Target, an Escherichia coli reverse transcriptase family protein (possibly one domain): MKGIQKKINKEIFEKIDYPHYLHGALSGRDYISNAAVHTRKRTVICLDITNFYPSISKKDVCSIFKNLMRFSPEVSLCLTELVTLNNKVPQGGCCSSYIANLLFFNSEYNLYNRLKSMGLSYSRLLDDITIS

Starting minibinder, the first parent sequence: MREPEAPLYNPSSKSIKEILEVIAEAAEIFAGGKSVKVEVLTGNKSAKFEFKDIEELKKEILKVLN

The predicted pose of the binder on its target:
């Protein structure tokens, strides 16, 4: 399982060009780069997603592979089984942070663009969202 | 020029309302049917609350921003 998940990371997740507003568990990005987005802001709004990893469904994971990455339904189901445990995305799982980064792909990109058009800054560090 | 000089800011409640609507939209996207904790930091003020309802969230944020 761990070896297969590392190959999924290397061949799939690590090849994605992640939106610049994502700062969690990505090379060259961390809590410092996340905070730097919001320097010199008068008002900062932080949202924290309660029970983030346990709330991720297999349907959400399958949608990442199928709809975002455009794998076939059969391959998407297979990949979903390989990265989940007991129908959940495991805390500390090899692929779990990449899944977390991609979880909101449609809605989050639209939100980011709307915030940007309003002159507001946006970033996310896994389950921590900051708007300023 | 058909328009007078646009102000650098508009203190009207409509501008604050638009910001609240976007924050509420963000909370809906990320809540996933569960609560989300919200913290607002403005000037020397801060407030924390737990989002359960969009209208309640809007009211609480407005208190802090005003």
């Amino acid at each position: 399982m761990k070896g297969i998940q590392k190959k999924i990371n290397k061949e799939i997740f690590e090849k994605i060009d992640y939106p610049h507003y994502l700062h969690g568990a990505l090379s060259g990005r961390d809590y410092i780069s996340n905070a730097a987005v919001h320097t010199r802001k008068r008002t900062v709004i932080c949202l924290d997603i309660t029970n983030f990893y346990p709330s991720i469904s297999k349907k959400d994971v399958c949608s990442i592979f199928k709809n975002l990455m455009r794998f076939s339904p059969e391959v998407s189901l297979c990949l979903t089984e390989l990265v989940t445990l007991n129908n959940k995305v495991p805390q500390g799982g090899c692929c779990s942070s990449y899944i977390a980064n991609l979880l909101f792909f449609n809605s989050e990109y639209n939100l980011y663009n709307r915030l940007k058009s309003m002159g507001l800054s946006y970033s996310r560090l896994l389950d921590d969202i900051t708007i300023s | 020029m058909r328009e007078p000089e646009a102000p650098l800011y508009n203190p009207s409640s409509k501008s604050i309302k638009e910001i609240l609507e976007v924050i509420a939209e963000a909370a809906e996207i990320f809540a996933g049917g569960k609560s989300v904790k919200v913290e607002v930091l403005t000037g020397n003020k801060s407030a924390k609350f737990e989002f359960k309802d969009i209208e309640e969230l809007k009211k609480e944020i407005l208190k802090v921003l005003n």

The site spans a target strand around Thr43 to Ile49, a helical face around Phe104 to Met118, and nearby loops. All structures here, and all gains, losses and ties, are computed rather than measured.

## Variant 1: F30E

Q: What does F30E do to predicted affinity?

A: It lowers it. Phe30, in the binder's first helix, nestles among target Ile49, Phe104, Glu108, Leu111, Tyr122, Arg124 and Ile129. Glutamate yields no reliable pose, but this largely hydrophobic pocket probably suits a ring better than a charge.

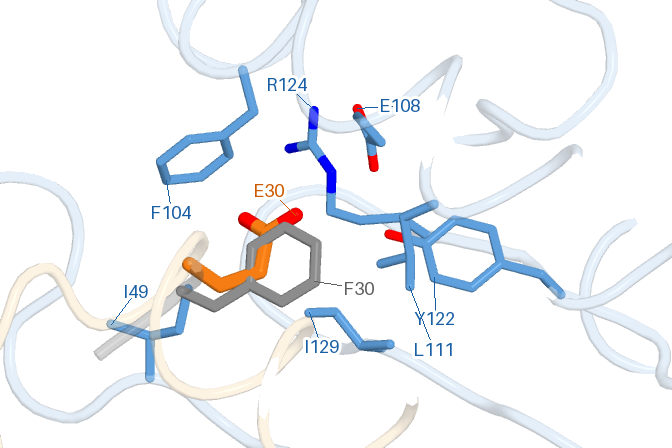
F30E by target Ile49, Phe104 and Leu111, with the old side chain gray, the new orange and target residues blue. These views use one predicted model apiece and draw its polar contacts as dashes; the discussion ignores those that don't recur across predictions.

## Variant 2: L41F

Q: Is L41F predicted to outperform the parent sequence?

A: No, they are on par. Both residues at this binder strand position form a backbone hydrogen bond with target Val44. Phenylalanine adds packing against Val44 and Cys46, without evident benefit.

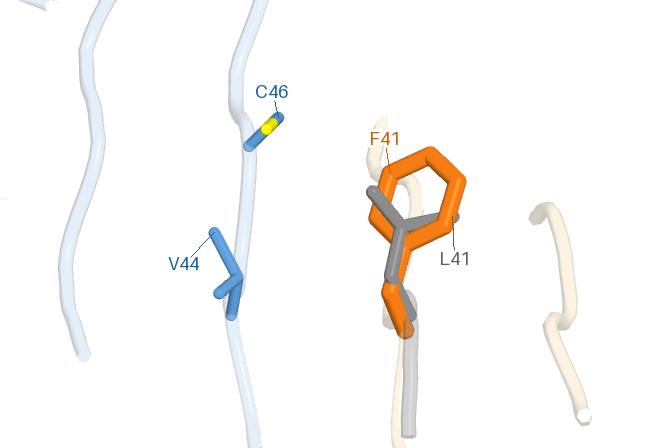
L41F beside target Val44 and Cys46.

## Variant 3: V38A

Q: With V38A as the only difference, would modelled binding stay the same?

A: Yes, roughly. Val38, on the binder's strand, rests against target Leu47, while alanine only grazes Cys46 and Leu47. That packing appears dispensable.

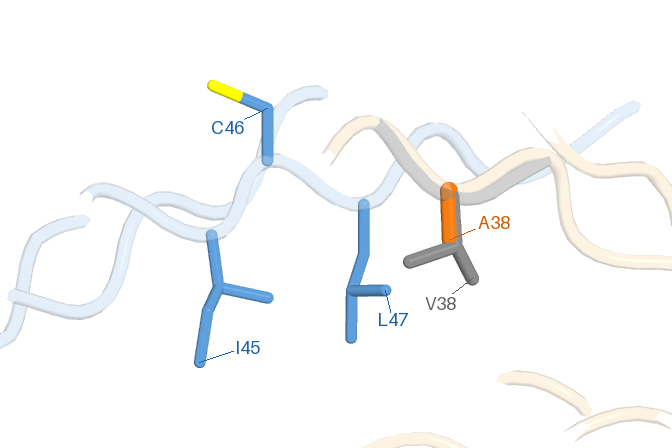
V38A near target Ile45, Cys46 and Leu47.

## Variant 4: E18R

Q: Going by predicted binding, would I regret ordering E18R?

A: Not really; it is essentially unchanged. Glu18, in the binder's first helix, brushes target Met118. Arginine lies more fully against it, but neither that nor the reversed charge seems to matter.

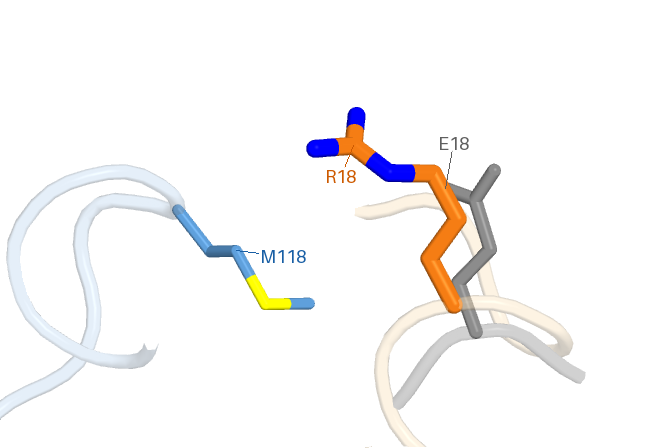
E18R beside target Met118.

## Variant 5: L65W

Q: How does L65W compare with the parent sequence in predicted binding?

A: It probably matches it. Leu65, in the binder's second helix, hardly reaches target Thr43. The larger tryptophan closes the gap, apparently to little effect.

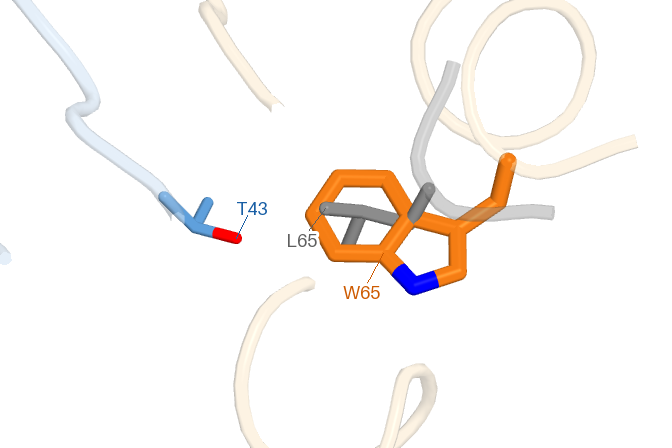
L65W beside target Thr43.

## Variant 6: V22A

Q: What does V22A do to computed affinity?

A: Nothing meaningful. Val22, in the binder's first helix, contacts target Arg114, Leu115 and Met118; alanine keeps only Met118. Binder Lys14 gains contact with target Leu120, which may compensate.

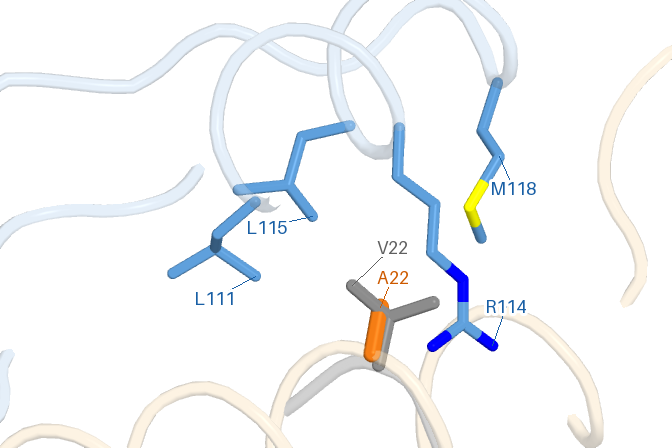
V22A near target Leu111, Arg114, Leu115 and Met118.

## Variant 7: A6D

Q: Is A6D predicted to outperform the parent sequence?

A: Yes, and it is carried forward. Ala6, in the binder's N-terminal loop, has no stable target contact. Aspartate lies against target Lys41 and Arg42, forming a salt bridge with Arg42 and a hydrogen bond to its backbone.

Binder Pro7 also gains target Leu120, and binder Leu8 gains target Thr43 and Ile45. An acid meeting this basic patch plausibly anchors the loop.

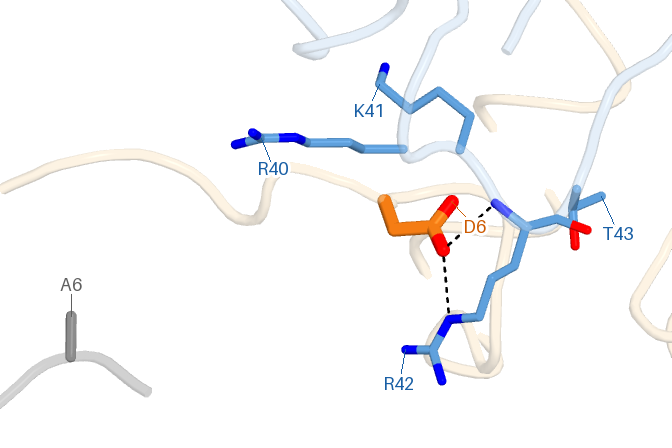
A6D near target Arg40, Lys41 and Arg42, with the old binder overlaid on the new pose.

## Variant 8: L8I

Q: With L8I as the only difference, would modelled binding stay the same?

A: No, it would decrease. Leu8, in the binder's loop, contacts target Thr43, Ile45, Leu120 and Ser132, whereas isoleucine makes no lasting contact. Binder Asp6 also loses its packing and backbone hydrogen bond at the basic patch, and contacts gained elsewhere do not compensate. Branching nearer the backbone may fit poorly here.

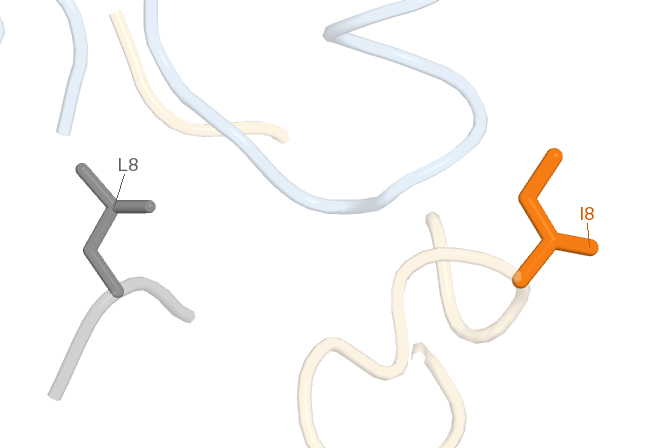
L8I, with the old binder overlaid on the new pose and no target residue close enough to draw.

## Variant 9: P7M

Q: Going by predicted binding, would I regret ordering P7M?

A: Probably; it gets worse. The binder's loop residue Pro7 touches target Leu120, but methionine finds no steady partner. Binder Asp6 loses its packing on target Lys41 and Arg42 and its hydrogen bond to the Arg42 backbone. Methionine may favor a different loop arrangement.

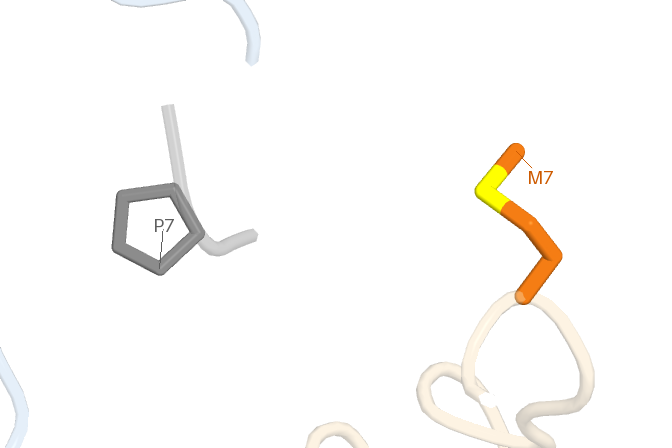
P7M, with the old binder overlaid on the new pose and no target residue within drawing range.

## Variant 10: T42H

Q: How does T42H compare with the parent sequence in predicted binding?

A: It probably outperforms it, and joins A6D in the parent sequence. At this binder strand position, histidine keeps threonine's hydrogen bond to target Thr43, with less packing. Binder Ser35 gains a backbone-to-backbone hydrogen bond with target Thr50. Better strand pairing may contribute, though the local contacts do not explain the gain.

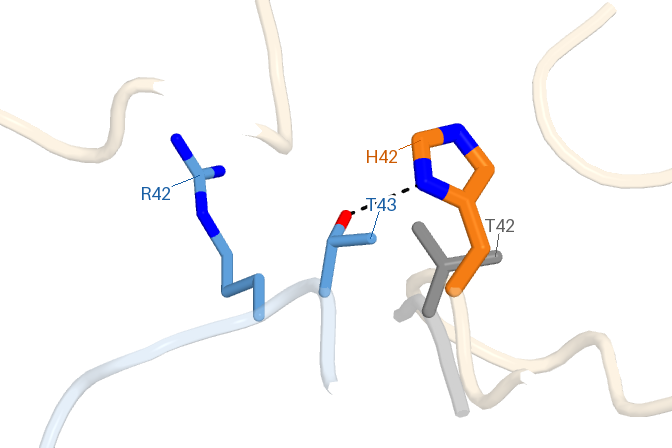
T42H beside target Arg42 and Thr43.

## Variant 11: L8I

Q: With His42 now in the binder, what does L8I do to predicted affinity?

A: It lowers it again. Isoleucine retains target Thr43 and Leu120 but misses Ile45 and Ser132, and binder Asp6 loses target Lys41. Both backgrounds suggest that shape matters here, beyond hydrophobicity.

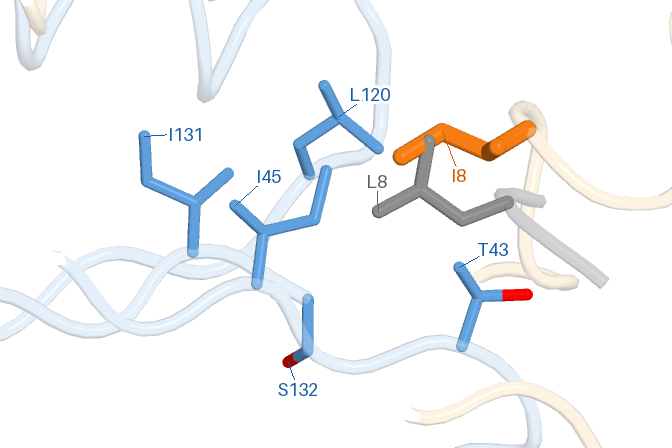
L8I near target Thr43, Ile45, Leu120 and Ser132.

## Variant 12: P7R

Q: Is P7R predicted to outperform the parent sequence?

A: No, it is on par. Like methionine, arginine gives up proline's contact with target Leu120, and binder Asp6 and Leu8 lose some contacts. Gains along the binder's strand, with target Arg42, Val44 and Thr50, may offset this. The parent sequences differ too, so losing proline is not consistently costly.

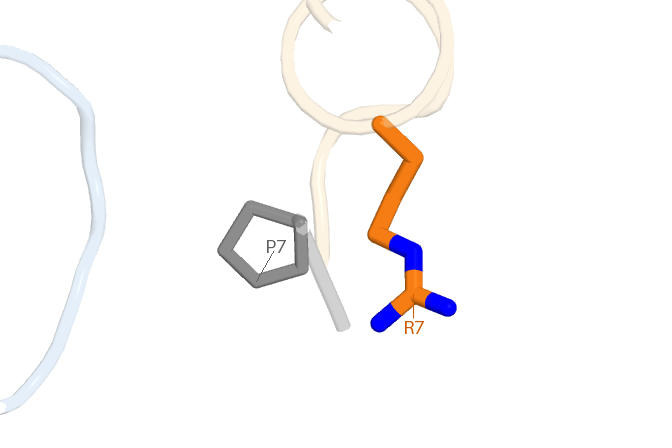
P7R, with the old binder overlaid on the new pose and no target residue near enough to show.

## Variant 13: I23N

Q: With I23N as the only difference, would modelled binding stay the same?

A: No, it would decrease. Ile23, in the binder's first helix, rests on target Ile45; asparagine touches both Ile45 and Ile131. A polar amide probably sits poorly between these hydrophobic residues. The binder's strand gains contacts, but its Asp6 and Pro7 lose some.

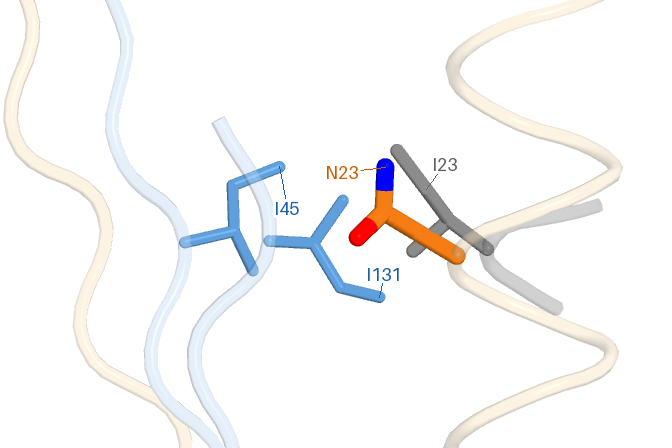
I23N beside target Ile45 and Ile131.

## Variant 14: H42E

Q: Going by predicted binding, would I regret ordering H42E?

A: Probably; it gets far worse. Binder His42 hydrogen-bonds to target Thr43, while glutamate only skims Arg42 and Thr43, forming no salt bridge. Binder Asp6 and Pro7 also lose contacts. Threonine and histidine both make the hydrogen bond, so its loss may contribute.

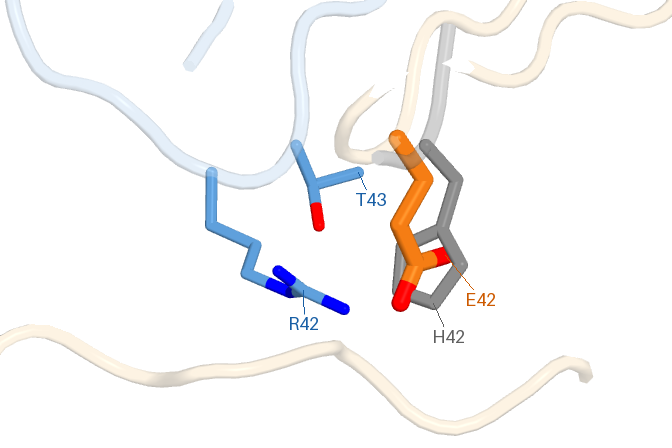
H42E beside target Arg42 and Thr43.

## Variant 15: Y9P

Q: How does Y9P compare with the parent sequence in predicted binding?

A: It probably matches it. Tyr9, in the binder's loop, lies against target Arg42 and Thr43, while proline has no steady contact. Binder residues 6 to 8 also shed contacts, and binder Leu41 gains one with target Val44. The contacts do not explain the tie.

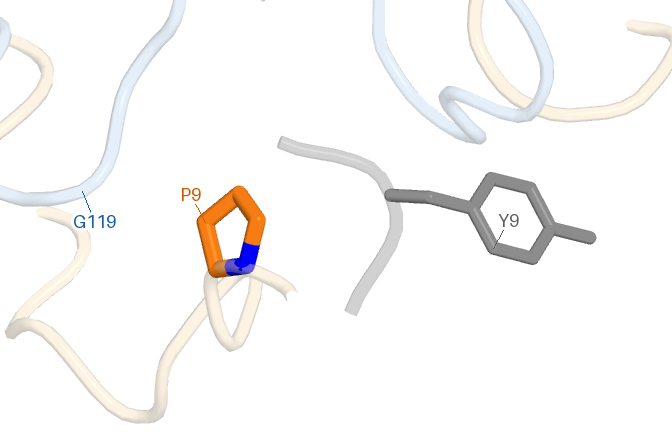
Y9P near target Gly119, with the old binder overlaid on the new pose.

## Variant 16: E25R

Q: What does E25R do to computed affinity?

A: Nothing meaningful. Glu25, in the binder's first helix, forms a salt bridge with target Arg114, and arginine makes no stable contact. Water may compete for these charges, leaving the bridge worth little.

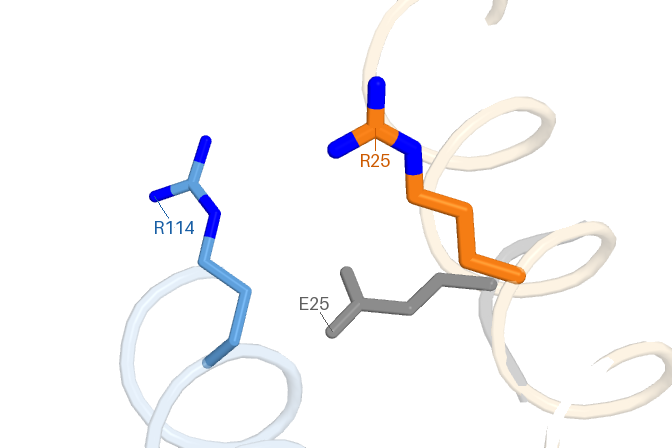
E25R near target Arg114.

## Variant 17: K34R

Q: Is K34R predicted to outperform the parent sequence?

A: Yes, and it is kept. Lys34, in the loop before the binder's strand, contacts target Ser55. Arginine retains that and adds Ile49 and Phe104, which also flank binder Phe30. Its longer side chain and flat tip probably cover the pocket's rim better without changing the charge.

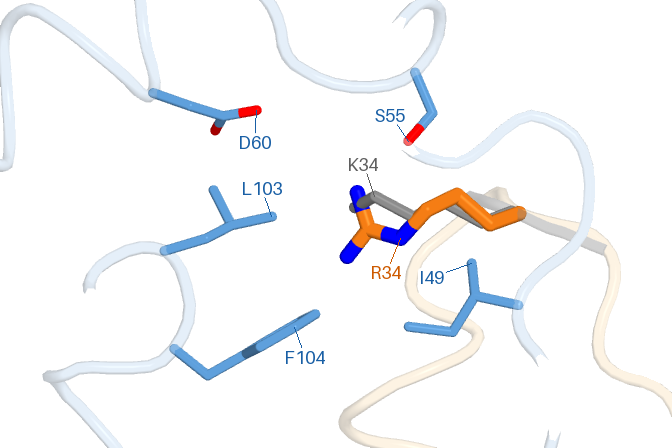
K34R near target Ile49, Ser55 and Phe104.

## What the target favors

The best design combines A6D, K34R and T42H, and is predicted to bind far better than the start, with a confidently modelled interface: MREPEDPLYNPSSKSIKEILEVIAEAAEIFAGGRSVKVEVLHGNKSAKFEFKDIEELKKEILKVLN

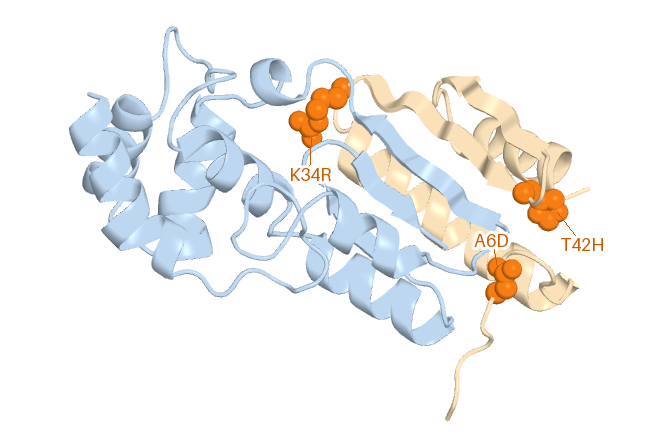
The final complex, with the target pale blue, the binder pale orange and substituted side chains as orange spheres.

The predictions favor a binder whose strand, residues 35 to 43, pairs with the target's backbone from Arg42 to Thr50. Beside it, they favor hydrophobic helix residues: phenylalanine at 30 in the pocket around target Phe104 and Leu111, and isoleucine at 23 against target Ile45.

At the edges, they favor aspartate at binder position 6 for target Lys41 and Arg42, leucine at 8, arginine at 34 for target Ile49 and Phe104, and histidine at 42 to hydrogen-bond with target Thr43. Binder positions 9, 18, 22, 25, 38, 41 and 65 each tolerate the one substitution tried, so extra contact alone need not improve predicted binding.

The models argue against glutamate at binder position 30 and especially 42, asparagine at 23, isoleucine at 8 and methionine at 7.